Q: The target is a bacterial enamine/imine deaminase, with this sequence: MIKRMPTSYGDVTLPACVVAGDYIFLSCHAGGHESADIIYQMEASFDSLGKSLESAGASFDDIVQINLYLKNIEDFRTARDVFYKYFKNGFPARMTTTTDFVSPPCLCMLDAIAYKQQNT

The starting binder is a nanobody: QVQLVESGGALVQPGGSLRLSCAASGFTVSSYNMRWYRQAPGKEREWVAGILALSGRTKYEDSVKGRFTISRDDARNTVYLQMNSLKPEDTAVYYCAKLVGGIGGFEYLYWGQGTQVTVSS

Structure prediction before any mutation:
């Protein structure tokens, strides 16, 4: 069974996440664009991702795979170190890459796959 | 229904202090990234200060750093901007904003109505 969690804002073609059985597929999340500070934007991006996880009944501990997208390769180590604040019980599988973003002030984005067993 | 109501704007002399309040309803302020912006006459709206939901980290625009402090009071569901050492260039309408979300890489903000701050002798 597939459940799509829409948003009430922004682009209606992008759900917050899609639940397919026990798996939750999260769209890309960003934030903190008022400041050109990679730590600030990473934390704001995690805030946004966390709210989408909460809407699906999940938490950061349920993330099994995460992608980290960076504008600047020089930010890698600083952005990576922010993960310690959000993953206390082990880290998900991760791809890290650089790319241009459609939003000019954006320095980073996160998307993820979570696993939350739904059946009993 | 989401609502943000700013208050506390006034006419003050240079060097004075003022505290702005942003009373929120329809959501819990500690669950969202909350920000202050200002707009001086003839200028674009500019960011002033922000406070992140989960980490509680605060960040300030360079010209107000050390003079302004953003905070929140969960019991009153209110965000504050304490403004000290006010200067004539701080004259503006001040807006409270809620970051609704950042899905797809764009930020979406909900705005209050604004409160006028005037710094002159």

Where does it sit?

A: On a helical stretch bearing target Tyr40, Glu43 and Asp47, and on neighbouring loops around target Tyr9 and Ala30. Numbering is sequential along each chain, without an antibody scheme. All structures and outcomes here come from a prediction model, with no binding measured.

Q: The first trial combines L54F and G105H. In CDR2, Leu54 touches target Asp47 and Phe60; in CDR3, the Gly105 backbone hydrogen-bonds to target Ser103. What happens?

A: The pair is predicted to bind worse than the start. Phe54 keeps a backbone bond to target Asp47 but leans on target Tyr86. His105 trades its hydrogen bond for contact with target Phe101, Val102 and Met109. Either mutation could be responsible.

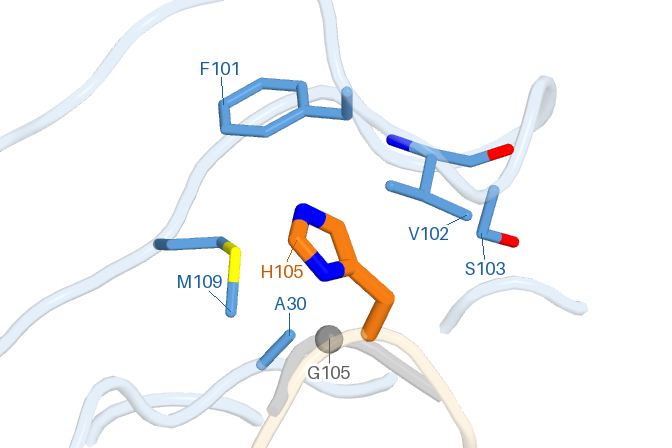
G105H near target Phe101, Val102, Ser103 and Met109, with the old residue gray, the new one orange and the target's residues blue. Only one of the repeated predictions is pictured each time, with dashes for its possible hydrogen bonds; the text goes by what most predictions agree on, which may be fewer bonds.

Q: What about I103V? This CDR3 isoleucine nestles among target Tyr9, Leu14, Ala16 and His29.

A: Predicted binding is about the same, so the start remains the running best. Valine keeps those neighbours, adding target Thr7 and a backbone bond to target Tyr9. Contacts lost in CDR1 and CDR2 may offset that.

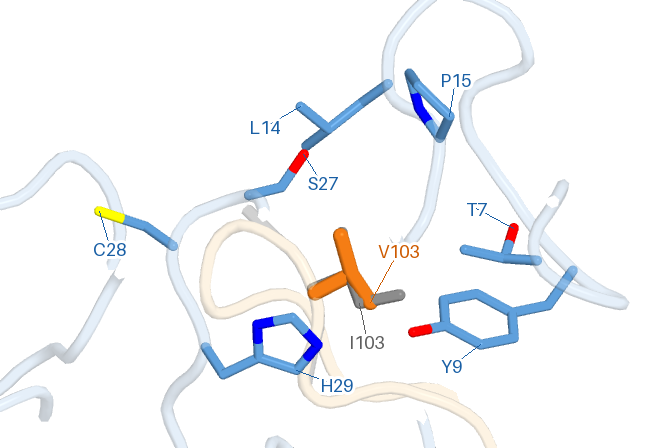
I103V among target Thr7, Tyr9, Leu14 and His29.

Q: R57E reverses a CDR2 charge. Arg57 lies against target Tyr40 and forms a salt bridge with target Glu43, though near the target's positive Lys85.

A: It is predicted to bind far worse. Glu57 pairs with target Lys85, but leaves the tyrosine and faces a like charge in target Glu43. The original bridge and packing apparently matter more.

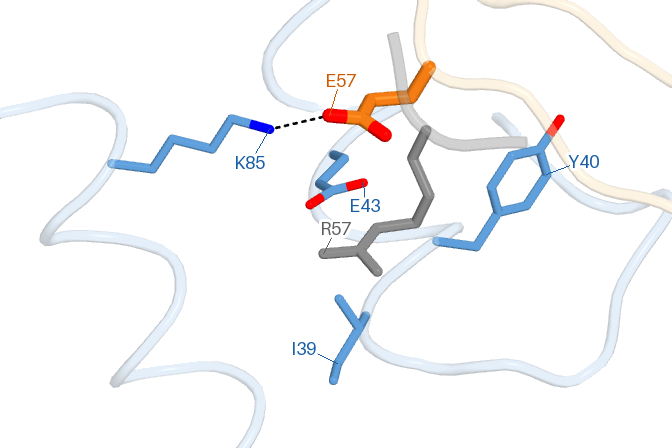
R57E beside target Tyr40, Glu43 and Lys85.

Q: And G50F with Y108R? Gly50 in CDR2 grazes target Tyr40, while Tyr108 in CDR3 rests on target Tyr9 and Gly10.

A: This variant is predicted to bind far worse. It has no reliable placement on the target, so there are no new contacts to interpret, and the two effects cannot be separated.

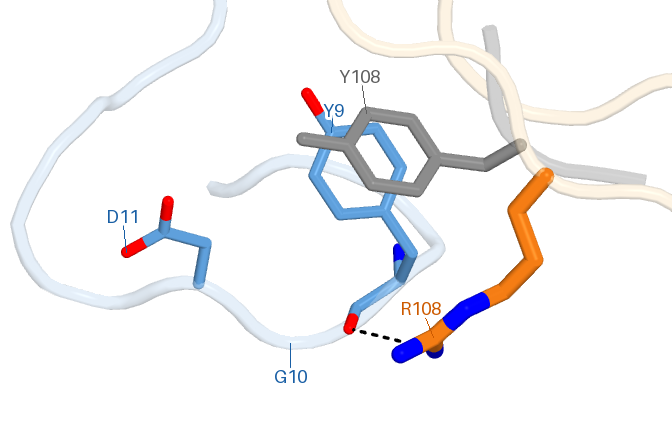
Y108R with target Tyr9, Gly10 and Asp11.

Q: How does G105R fare, at the glycine whose backbone bonds to target Ser103?

A: It is predicted to bind far worse. Arginine reaches target Val102 and Met109 but loses the hydrogen bond, as histidine does. A large side chain probably displaces the backbone here.

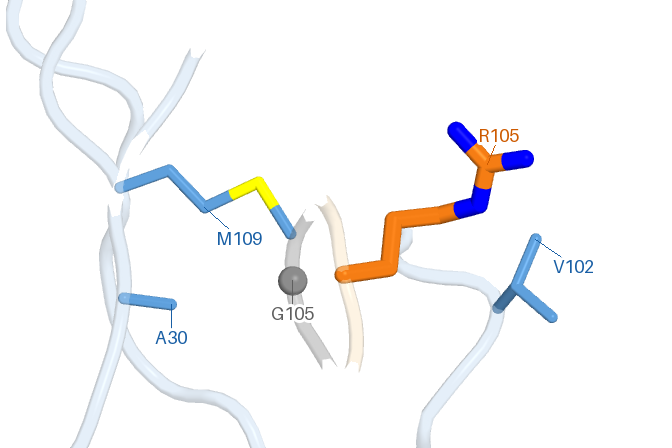
G105R near target Ala30, Val102 and Met109.

Q: What does G50K do, given that glycine's faint contact with target Tyr40?

A: The nanobody is predicted to bind far worse, with no dependable binding arrangement. Both variants with a large residue here behave this way, suggesting there is little room.

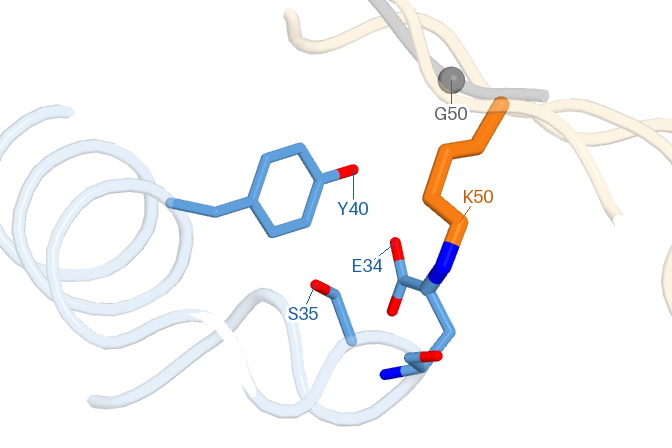
G50K with target Glu34, Ser35 and Tyr40.

Q: In CDR3, Gly102 bonds backbone to backbone with target Ala30. What about G102F?

A: That is predicted to bind worse. Phenylalanine touches target Ala30, Gly31 and His33, and its backbone bonds to target Tyr9. These gains seem not to replace the original bond, which disappears.

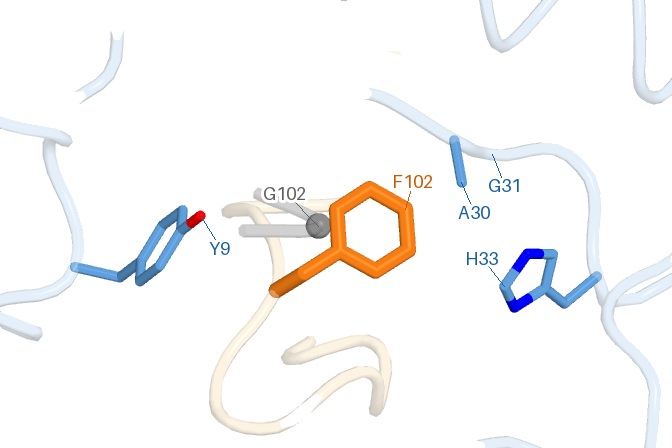
G102F near target Tyr9, Ala30, Gly31 and His33, with the old binder overlaid on the new pose.

Q: Suppose I103V is paired with Y108L. Ile103 sits between target Tyr9 and His29, and Tyr108 meets target Tyr9 and Gly10.

A: The pair is predicted to bind better and becomes the running best. Leu108 touches only target Tyr9, to which the backbones of Val103 and Gly101 now bond. Since I103V alone is neutral, the gain likely comes from Y108L or the combination, perhaps by letting CDR3 settle differently.

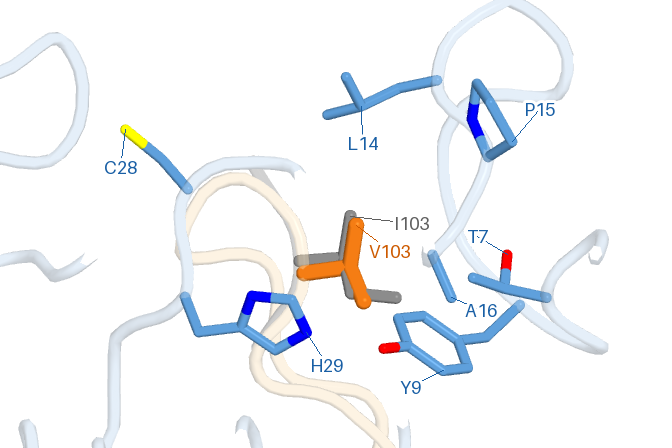
I103V surrounded by target Thr7, Tyr9, Leu14, Ala16 and His29.

Q: With both carried forward, what does K59N do? Lys59 in CDR2 touches target Ser35 and Tyr40 and forms a salt bridge with target Asp37.

A: It is predicted to bind worse. Asparagine still meets the tyrosine and hydrogen-bonds to target Ser35 and Asp37, but neutral bonds probably cannot replace the charge pair on this acidic patch.

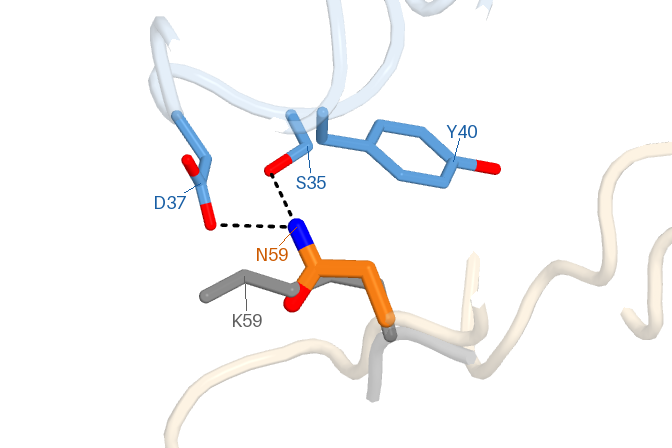
K59N beside target Ser35, Asp37 and Tyr40.

Q: And L108S, where leucine leans on target Tyr9?

A: Predicted binding hardly changes, and leucine stays. Serine touches the same ring, so a large hydrophobic side chain seems unnecessary.

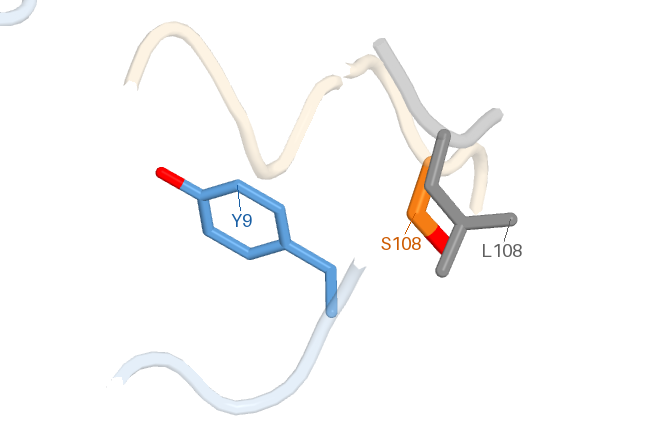
L108S next to target Tyr9.

Q: What about G102K, at the glycine bonded to the backbone of target Ala30?

A: It is predicted to bind far worse. Lysine contacts target Tyr9 and bonds to target Ala30 through its side chain instead. The nanobody shifts and Leu54 leaves target Phe60 and Tyr86, suggesting that fitting lysine in disturbs CDR2 too.

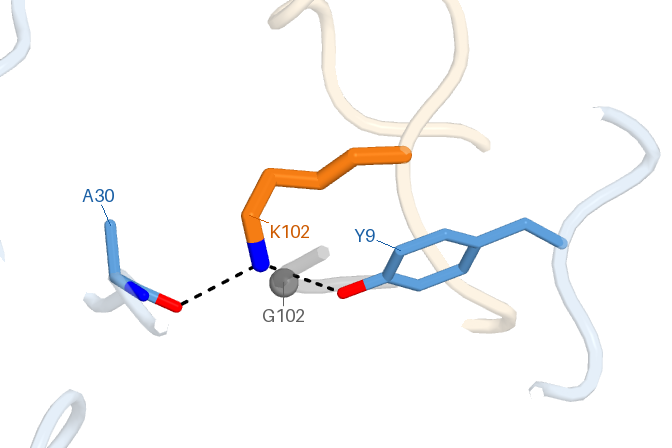
G102K near target Tyr9 and Ala30, with the old binder overlaid on the new pose.

Q: Another trial joins I51S and V103W. Ile51 in CDR2 only brushes target Tyr40; Val103 touches target Thr7, Tyr9, Leu14, Ala16 and His29.

A: Together they are predicted to bind worse. Ser51 stays marginal, while Trp103 gains target Ser8 but loses target Leu14 and the backbone bond to target Tyr9. Tryptophan may be too bulky, or serine may weaken the nanobody's own packing.

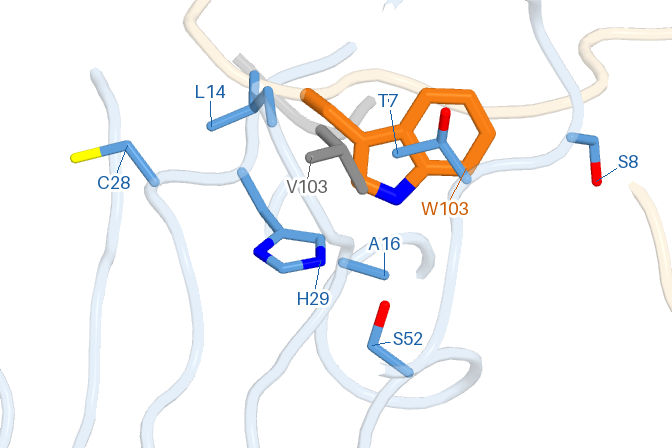
V103W among target Thr7, Ser8, Leu14, Ala16 and His29.

Q: How does G102T do, putting threonine at the backbone link to target Ala30?

A: It is predicted to bind worse. Threonine hydrogen-bonds to target Tyr9, Ala30 and Ser48, but the backbone-to-backbone link goes, and binder Gly101 loses its bonds to target Tyr9 and Ser48. The new bonds appear to come at its neighbour's expense.

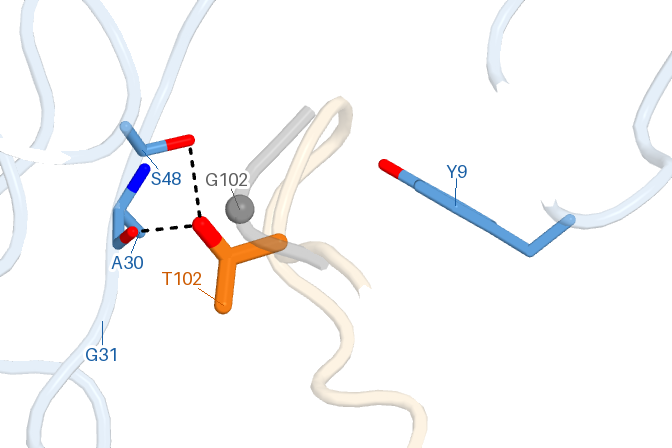
G102T with target Tyr9, Ala30, Gly31 and Ser48.

Q: And G102F on the present running best, where glycine still bonds to target Ala30?

A: Here it is predicted to bind far worse. The ring again meets target Ala30, Gly31 and His33 and the backbone link is lost. This time no bond to target Tyr9 replaces it, and Gly101 loses its own, which may explain the larger penalty.

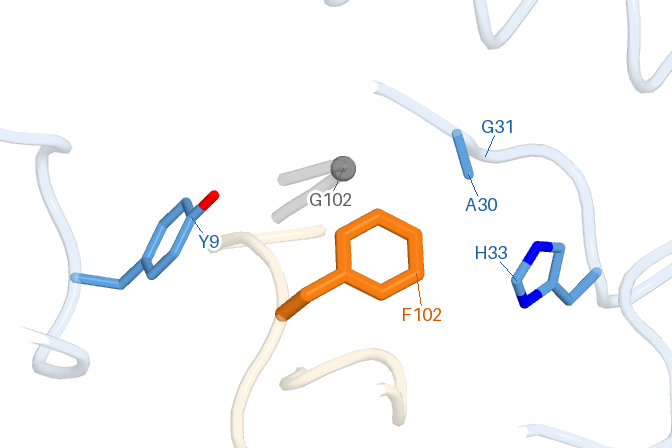
G102F beside target Ala30, Gly31 and His33, with the old binder overlaid on the new pose.

Q: L99V shortens a CDR3 residue with no consistent target contact. What follows?

A: It is predicted to bind better and joins the running best. Val99 makes no lasting contact either, so its own contacts do not explain the gain. The effect may be indirect, as binder Asn33 now presses against target Asp47, and binder Glu107 against target Gly31.

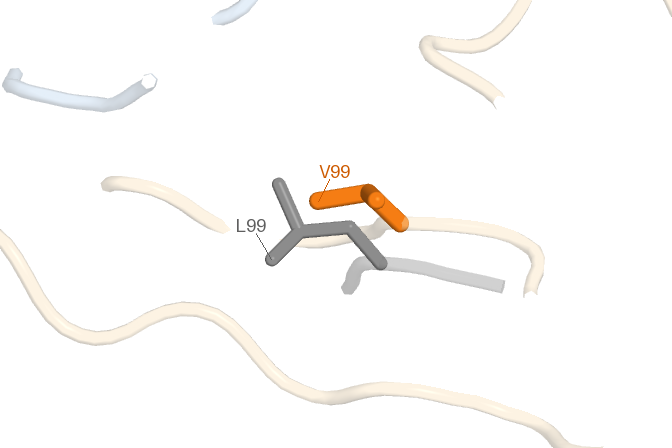
L99V, with no target residue close enough to draw.

Q: In CDR1, Asn33 both touches and hydrogen-bonds to target Asp47. What does N33P do?

A: This is predicted to bind better and is carried forward. Proline gives up the bond but keeps the contact, while Ser55 settles against target Glu43 and Phe106 against target Gly10. Its rigid ring may hold the backbone in a suitable shape.

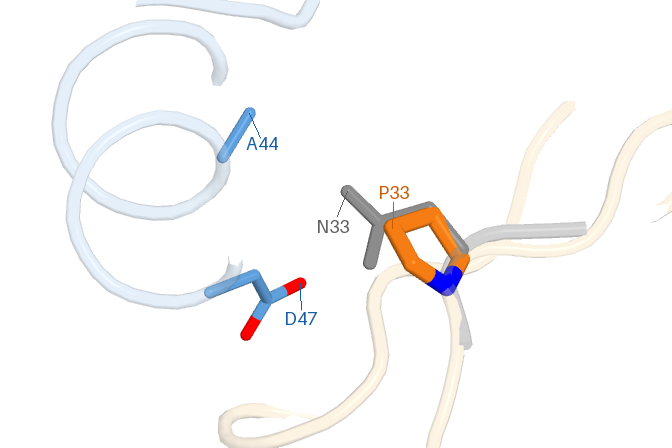
N33P beside target Ala44 and Asp47.

Q: What about L108M, at the leucine touching target Tyr9?

A: It is predicted to bind about equally well, so leucine remains. Methionine keeps that contact, as serine does, suggesting a tolerant position.

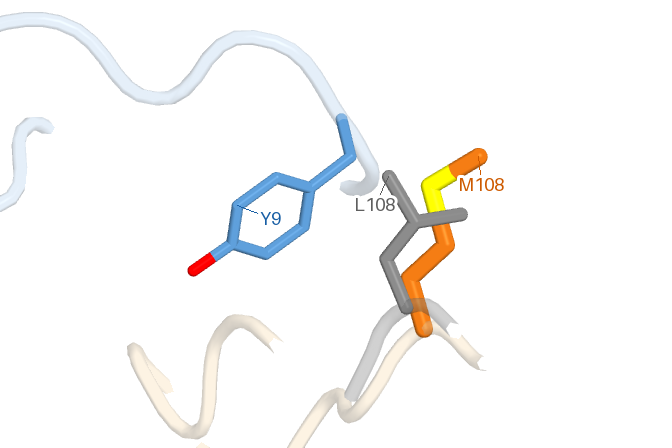
L108M next to target Tyr9.

Q: And G102R, replacing the glycine paired with target Ala30?

A: It is predicted to bind far worse. Arginine touches that alanine and bonds to target Tyr9 and Cys28. Like every replacement tried here, it loses the backbone-to-backbone bond, which probably depends on glycine's small size or flexibility.

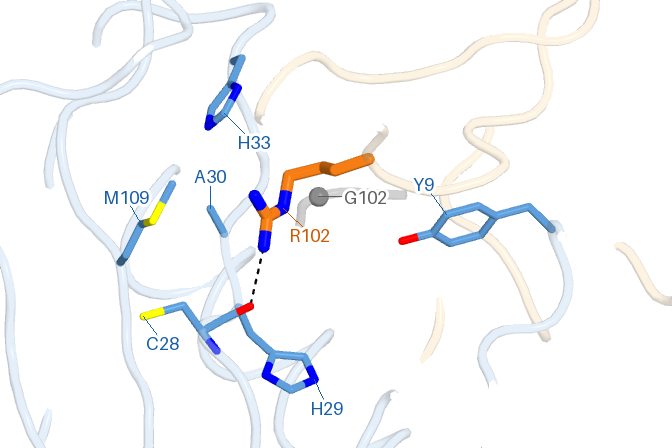
G102R near target Tyr9, Cys28 and Ala30, with the old binder overlaid on the new pose.

Q: Which design is best overall?

A: The one carrying N33P, L99V, I103V and Y108L. It is predicted to bind far better than the start, with a confidently modelled interface. Its sequence is: QVQLVESGGALVQPGGSLRLSCAASGFTVSSYPMRWYRQAPGKEREWVAGILALSGRTKYEDSVKGRFTISRDDARNTVYLQMNSLKPEDTAVYYCAKVVGGVGGFELLYWGQGTQVTVSS

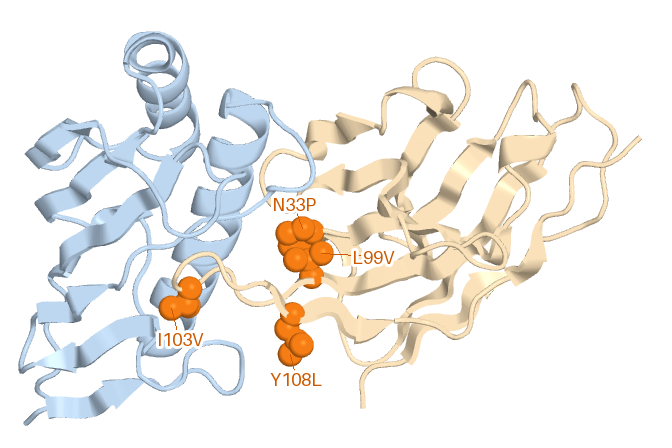
The final complex, with the target pale blue, the binder pale orange and side chains that differ from the start as orange spheres.

Q: What does this target want from a binder?

A: Along the helical stretch, the predictions favor positive side chains at binder positions 57 and 59, facing target Glu43 and Asp37. Binder Leu52 and Leu54 supply hydrophobic contact, and Pro33 rests against target Asp47. In CDR3, they favor valine at 99, glycine at 102 for the backbone bond to target Ala30, and a compact hydrophobic residue at 103 between target Tyr9 and His29. Leucine, serine and methionine all serve at 108.

They disfavor reversing the charge at binder position 57, removing it at 59, replacing Gly102, or putting long, positive side chains at Gly50 and Gly105. On this surface, extra side-chain contacts seldom seem to repay a disturbed backbone fit.